Scientist: What is the target, and where does the binder sit?

Colleague: It is a DUF995 domain-containing protein from the Rhizobium/Agrobacterium group, or possibly one domain of it. The site combines strands bearing aromatic side chains with loops rich in charged residues. No assay stands behind this: the structures and all effects on binding are model predictions.

Scientist: The target sequence is: MKIHPFIFVIATFLFGGMATADNLPQQAVKLTSQEVVAIYSGKTIEWRRSRAVFSPDGTFLLVGKNDESVASGTWSVRENELCTSYELMDLKGSSTKKGKDCWAWYREGKKYWTLWNGDEDKGGGYYDDELGKLSKGDQVTAIYQELMKSN

The starting design, a 93-residue minibinder, is: NDDDDDGDEMYVFLSQAFLERLVDLLDSDPIAGQRYLNSLLAARGVDQPVPPSEDVEETEEEYIIPGVRDLNDPDAPPLTAYLDYFGTVRITR

The two are predicted to dock like this:
Amino acid sequence: MKIHPFIFVIATFLFGGMATADNLPQQAVKLTSQEVVAIYSGKTIEWRRSRAVFSPDGTFLLVGKNDESVASGTWSVRENELCTSYELMDLKGSSTKKGKDCWAWYREGKKYWTLWNGDEDKGGGYYDDELGKLSKGDQVTAIYQELMKSN
Amino acid sequence: NDDDDDGDEMYVFLSQAFLERLVDLLDSDPIAGQRYLNSLLAARGVDQPVPPSEDVEETEEEYIIPGVRDLNDPDAPPLTAYLDYFGTVRITR
């Protein structure tokens, strides 16, 4: 088998640390669907390039911070997984694209971890920074509507 | 058009979640960001076989990532990936 050890050193071109794959604490447990709904419903998520809102009625809206893109669709929760399904619109080029994303949620103590559904096999790994991106309230819908009316 | 240019330009669409994680990584650790993107591109037959470089550039509209290789034609010259705000990666010479 491989033990190589630690390839260790090398493999670590600090790569593993960045990927954080397989870093889920062994004592972490899956959240319930009710806990995941409570995390998202009625909240805005702040990402690097966009903001999105998870409305209580299952609507998902997103606006790009450069005002040149929007998305609309739905969100839902099954087990510990939050999923979105949406159409993204490039307002400058008037094209649209469909997208889907799911995150599986885990908790250990007061710390929360997510695994995006494509990362398990592609080296992305578990992250503990998604909860802090969410805040109460809708900071998106009015902007979305204004951008749609202007385009 | 039956031109071979189809092989010179490829579009890969990233979901919003992938895009957002990728740009966070490109901004904070460009090598990790490039590796994250490469894992997706390899599944689509595009790979960056040399170590990621710090030559990644960011403009107001896109990231520019050189040194991408077409796994279906490894003798071809290196390609460049252009990642825009919509999660579209355009890969071309």

Each variant is built on, and compared with, the best design so far, called the template. What does Tyr63Asn do?

Colleague: Predicted affinity falls sharply. The binder's Tyr63, on a strand, hydrogen-bonds to target Arg49. Asparagine may be too short to reach, but the variant has no reliable placement to confirm this.

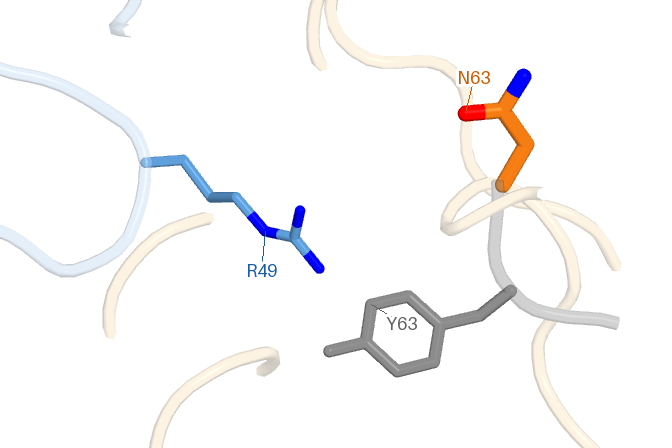
Tyr63Asn near target Arg49, with the variant overlaid on the template's pose, the old side chain gray, the new one orange and target residues blue. In every panel, a dashed line is a polar contact in that particular model; the text counts only contacts that most of the models share.

Scientist: How about Ser39Glu with Phe86Gln?

Colleague: The pair is predicted to diminish binding greatly. Binder Ser39, in the third helix, hydrogen-bonds to the backbone of target Lys122, while the loop residue Phe86 rests on target Leu88 and Asp90. With no dependable pose for the variant, neither edit can be singled out.

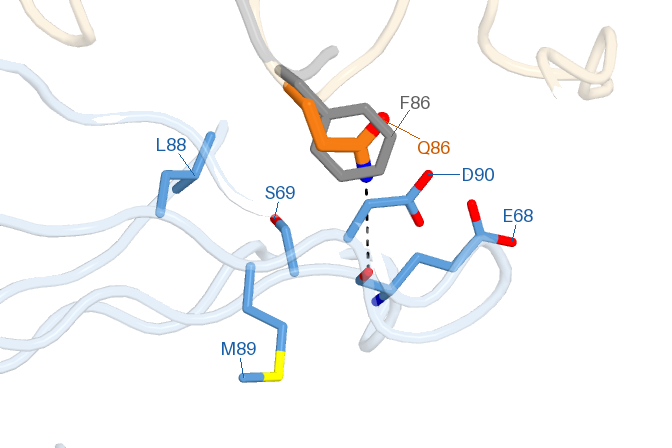
Phe86Gln beside target Glu68, Leu88, Met89 and Asp90.

Scientist: What happens with Phe18Arg?

Colleague: Predicted binding is improved, and this becomes the template. In the binder's second helix, Phe18 lies against target Trp116. Arginine instead touches target Asn117 and forms a salt bridge with Asp119, so a positive charge seems to suit this loop. The binder also shifts: its Asp24 gains a hydrogen bond to target Tyr127, and its Arg21 gives up salt bridges to Asp129 and Glu130 but escapes the like charge of Lys133.

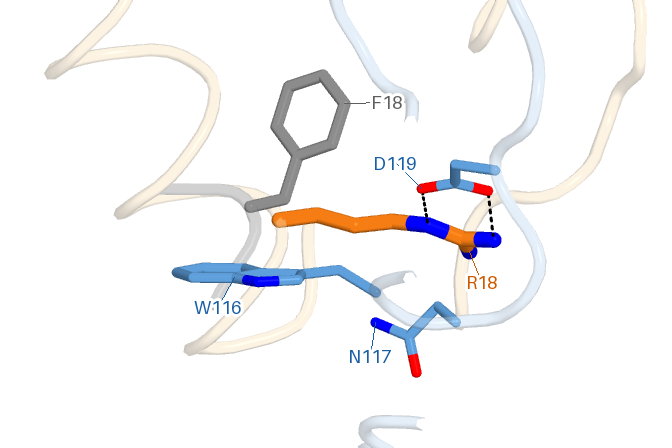
Phe18Arg with target Trp116, Asn117 and Asp119.

Scientist: And Gln16Met together with Pro49Lys?

Colleague: Predicted affinity rises, so both edits are carried forward. Met16, in the same helix, loses glutamine's hydrogen bond to target Ser50 but keeps the packing against Trp47, Leu62 and Tyr86, and the backbone hydrogen bond to Tyr86. A flexible nonpolar chain plausibly suits those hydrophobic neighbours. Binder position 49, on a strand, has no lasting target contact either way, though the credit cannot be divided. In the adjusted pose, binder Glu58 also pairs with target Arg48.

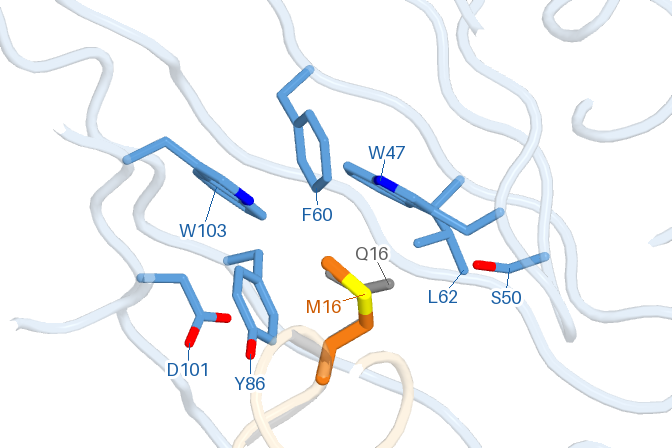
Gln16Met among target Trp47, Ser50, Leu62, Tyr86 and Trp103.

Scientist: What comes of Arg18Thr plus Glu20Pro?

Colleague: Predicted binding is heavily reduced, and the complex has no trustworthy pose. Threonine cannot reproduce Arg18's salt bridge to target Asp119. Proline tends to break helices, and it lacks the carboxylate with which binder Glu20 hydrogen-bonds to the target backbone from Arg48 to Ser50. Either could be responsible.

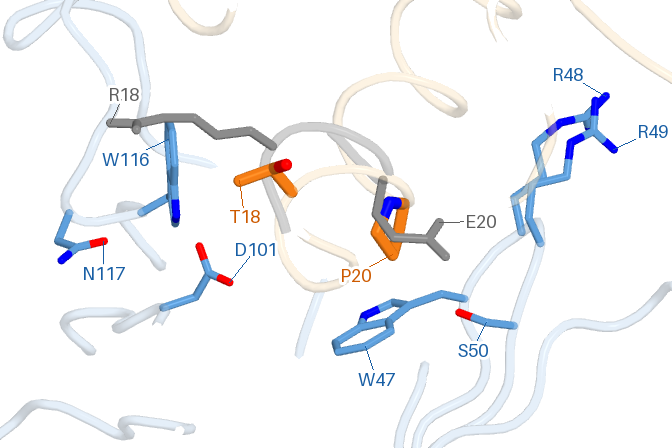
Glu20Pro and Arg18Thr near target Trp47, Arg48, Arg49, Ser50 and Asn117.

Scientist: What about Ala17Gln alone?

Colleague: It is predicted to diminish binding. Binder Ala17 nestles against target Asp101, Trp103 and Trp116, with a backbone hydrogen bond to Asp101. Glutamine keeps all that and also reaches Trp47, so lost contacts are not the explanation. Perhaps a larger, polar side chain is costly to bury among tryptophans.

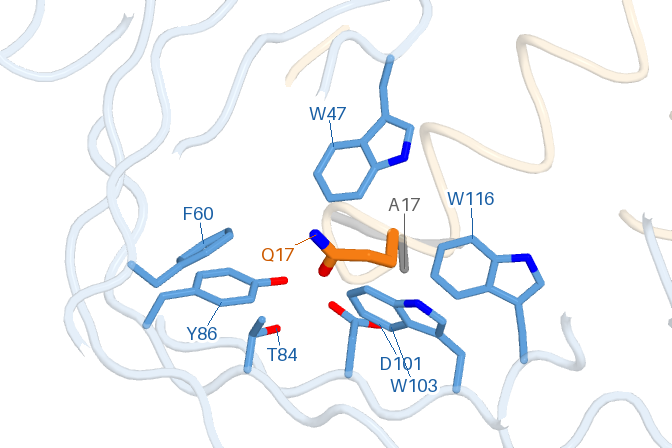
Ala17Gln surrounded by target Trp47, Asp101, Trp103 and Trp116.

Scientist: How does Ser15Asp with Gly87Arg fare?

Colleague: Predicted affinity falls steeply, and the binder's position becomes uncertain. Its Ser15, just before the second helix, hydrogen-bonds to target Asp101, which an aspartate would probably repel. Its Gly87, on a strand, only grazes target Lys97, where arginine could add bulk and another like charge. The two effects cannot be separated.

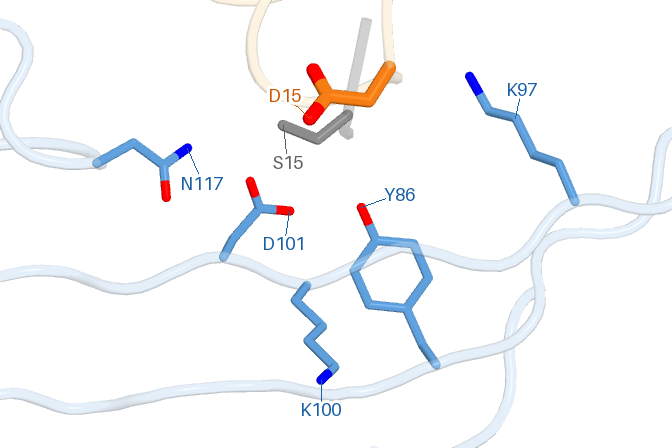
Ser15Asp near target Lys97, Lys100 and Asp101, with the variant overlaid on the template's pose.

Scientist: What is the effect of Pro51Glu?

Colleague: This edit is predicted to boost binding, and it joins the template. Neither proline nor glutamate at this binder loop position keeps a contact with the target. Elsewhere, binder Arg21 gains a hydrogen bond to the backbone of target Asp119, but the contacts do not show how the edit brings that about.

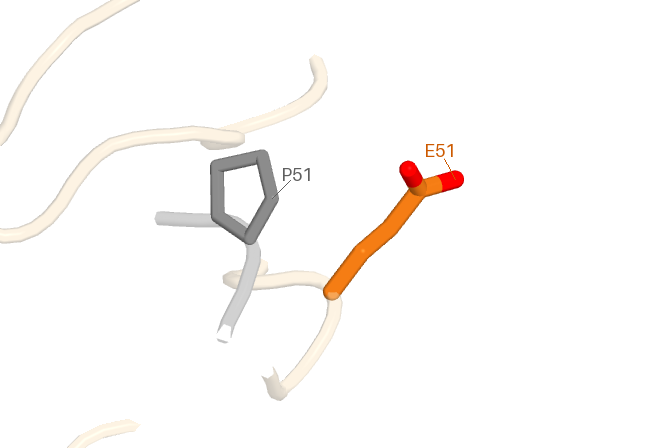
Pro51Glu, with no target residue near enough to be drawn.

Scientist: And Asp27Asn?

Colleague: Predicted binding is greatly reduced. Binder Asp27, farther along the second helix, forms a salt bridge with target Arg48. Asparagine merely brushes target Ala19 and Arg48, and the binder adopts a different pose. Since the two side chains are similar in size, the missing charge is the likely cause.

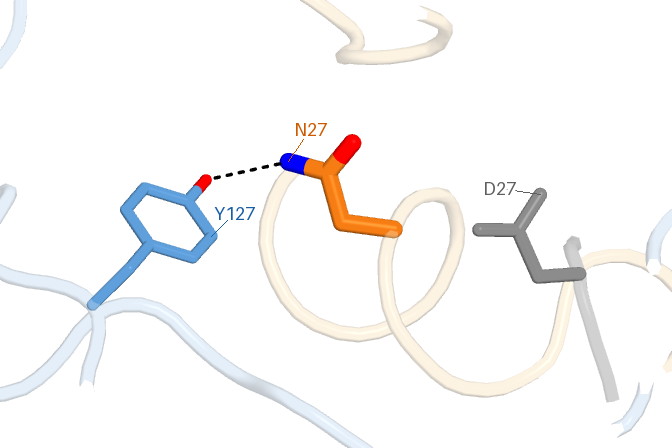
Asp27Asn with target Tyr127, the template binder overlaid on the new pose.

Scientist: What does Tyr85Lys do?

Colleague: Predicted affinity falls a long way. The binder's Tyr85, in a loop, lies against target Arg49, and lysine puts a positive charge there instead. Repulsion may drive the accompanying shift, in which binder Met16 leaves target Trp47 and Trp103 for Leu88, and binder Arg18 trades Asn117 for Trp116.

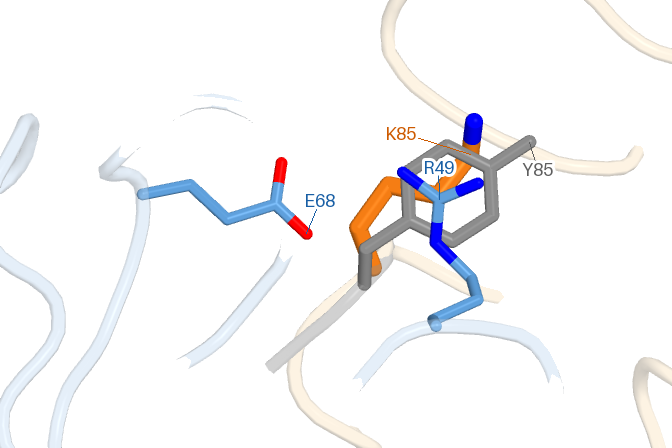
Tyr85Lys beside target Arg49 and Glu68.

Scientist: How about Asp27Glu?

Colleague: Predicted binding is essentially unchanged, so the template keeps aspartate. Glutamate preserves both the packing and the salt bridge with target Arg48. The pose moves, and binder Arg21 swaps its hydrogen bond to target Asp119 for a salt bridge with Asp129, near Lys133. Taken with the asparagine variant, this suggests that charge matters more than length at position 27.

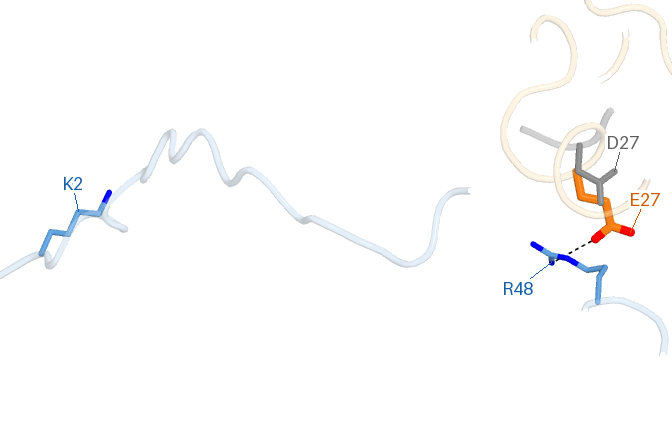
Asp27Glu with target Lys2 and Arg48.

Scientist: What follows from Glu20Gln and Leu26Gly?

Colleague: Together they are predicted to diminish binding severely. Binder Gln20 touches target Trp47 and Trp116 but loses glutamate's hydrogen bonds to the Arg48 to Ser50 backbone and the Ser50 side chain. That stretch may need a charged acceptor. Binder position 26 has no persistent target contact before or after, yet glycine could loosen the second helix, so both edits are suspects.

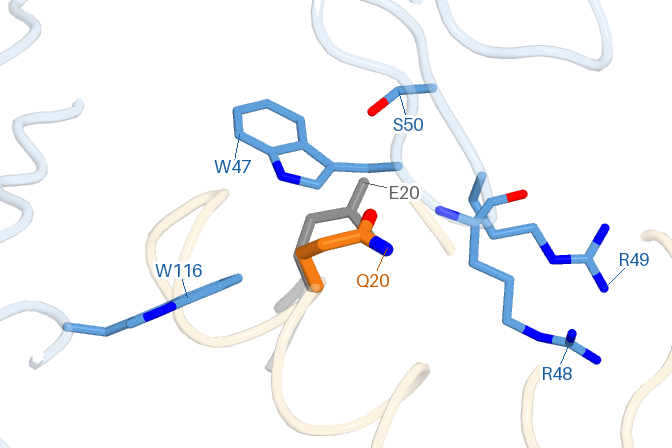
Glu20Gln near target Trp47, Arg48, Arg49, Ser50 and Trp116.

Scientist: And Tyr85Asp?

Colleague: Predicted binding is reduced, though less than with lysine. Aspartate forms a salt bridge with target Arg49, but the binder shifts and its Met16 again loses target Trp47 and Trp103. Since both charges fare worse than tyrosine, the ring's packing against Arg49 probably helps seat the binder.

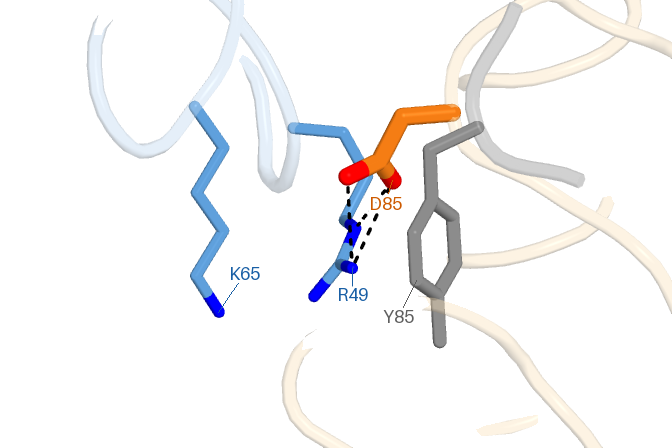
Tyr85Asp with target Arg49 and Lys65.

Scientist: What about Leu14Gln combined with Arg18Ser?

Colleague: There is a large fall in predicted affinity. Binder strand position 14 loses its backbone hydrogen bond to target Lys97. Ser18 touches target Trp116 but lacks arginine's contact with Asn117 and its salt bridge to Asp119. Binder Arg21 takes over that bridge, evidently without compensating, while Met16 slips off the target's tryptophans. Neither edit can be blamed alone.

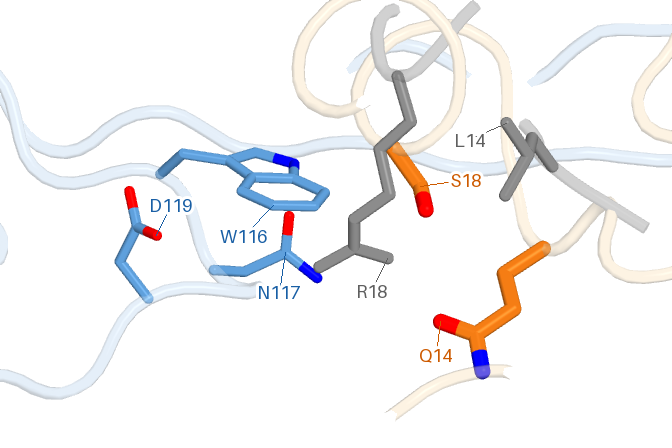
Arg18Ser and Leu14Gln, shown with target Trp116, Asn117 and Asp119.

Scientist: How do Arg21Tyr and Val23Leu fare together?

Colleague: Predicted binding is strongly reduced. Both lie in the binder's second helix. Tyr21 still packs against target Trp116 and Tyr127, but hydrogen-bonds to Tyr127 instead of the Asp119 backbone. Leu23 retains valine's contact with target Arg49 and loses Arg48. Either change in shape might displace the helix, as binder Met16 leaves target Trp47 and Trp103, and Ala17 leaves Trp116.

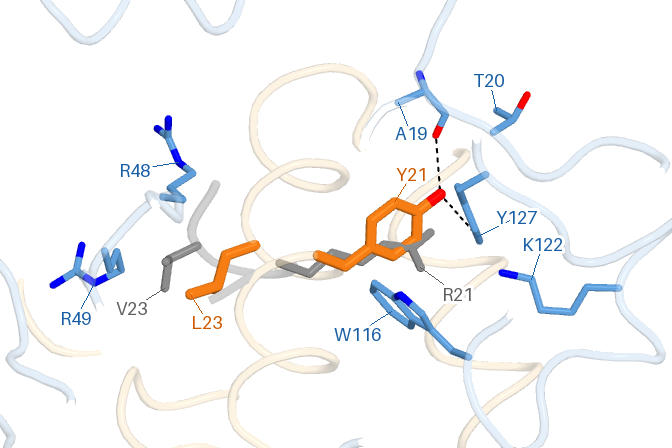
Arg21Tyr and Val23Leu near target Arg48, Arg49, Trp116 and Tyr127.

Scientist: Which design is best overall?

Colleague: The one carrying Phe18Arg, Gln16Met, Pro49Lys and Pro51Glu. Its predicted binding is greatly improved over the start, and its interface is modelled with confidence.

Its sequence is: NDDDDDGDEMYVFLSMARLERLVDLLDSDPIAGQRYLNSLLAARGVDQKVEPSEDVEETEEEYIIPGVRDLNDPDAPPLTAYLDYFGTVRITR

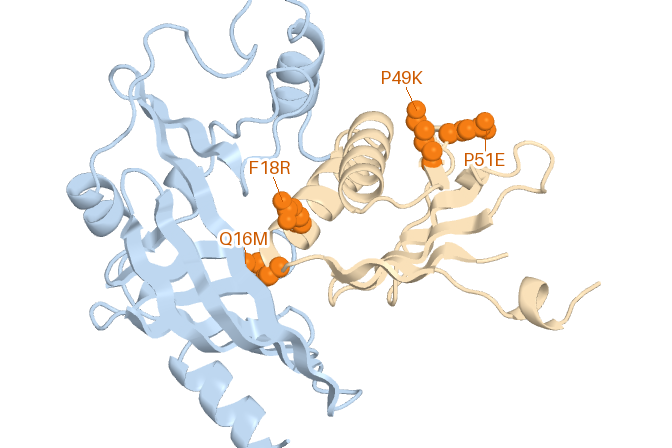
The whole final complex, with the target pale blue, the binder pale orange and the side chains that differ from the start as orange spheres.

Scientist: So what does this target want from a binder?

Colleague: The predictions favor a helix with nonpolar residues against the target's aromatic strands and matching charges toward its loops. Binder Met16 fits against target Trp47, Leu62, Tyr86 and Trp103, and a small Ala17 sits by Asp101 and Trp116. Arginine at binder position 18 pairs with target Asp119, and either acid at 27 pairs with Arg48. Outside the helix, binder Tyr85 packs against target Arg49.

Binder Ser15 donates a hydrogen bond to target Asp101, Glu20 grips the Arg48 to Ser50 backbone, Arg21 reaches the Asp119 backbone, and Val23 and Phe86 add packing. These look worth keeping, although they are only ever changed in paired edits.

The predictions argue against a bulky polar residue at binder position 17, a neutral amide at 27, either charge at 85 and asparagine in place of Tyr63. They also suggest that a new salt bridge is a poor trade when it comes with Met16 leaving the target's tryptophans.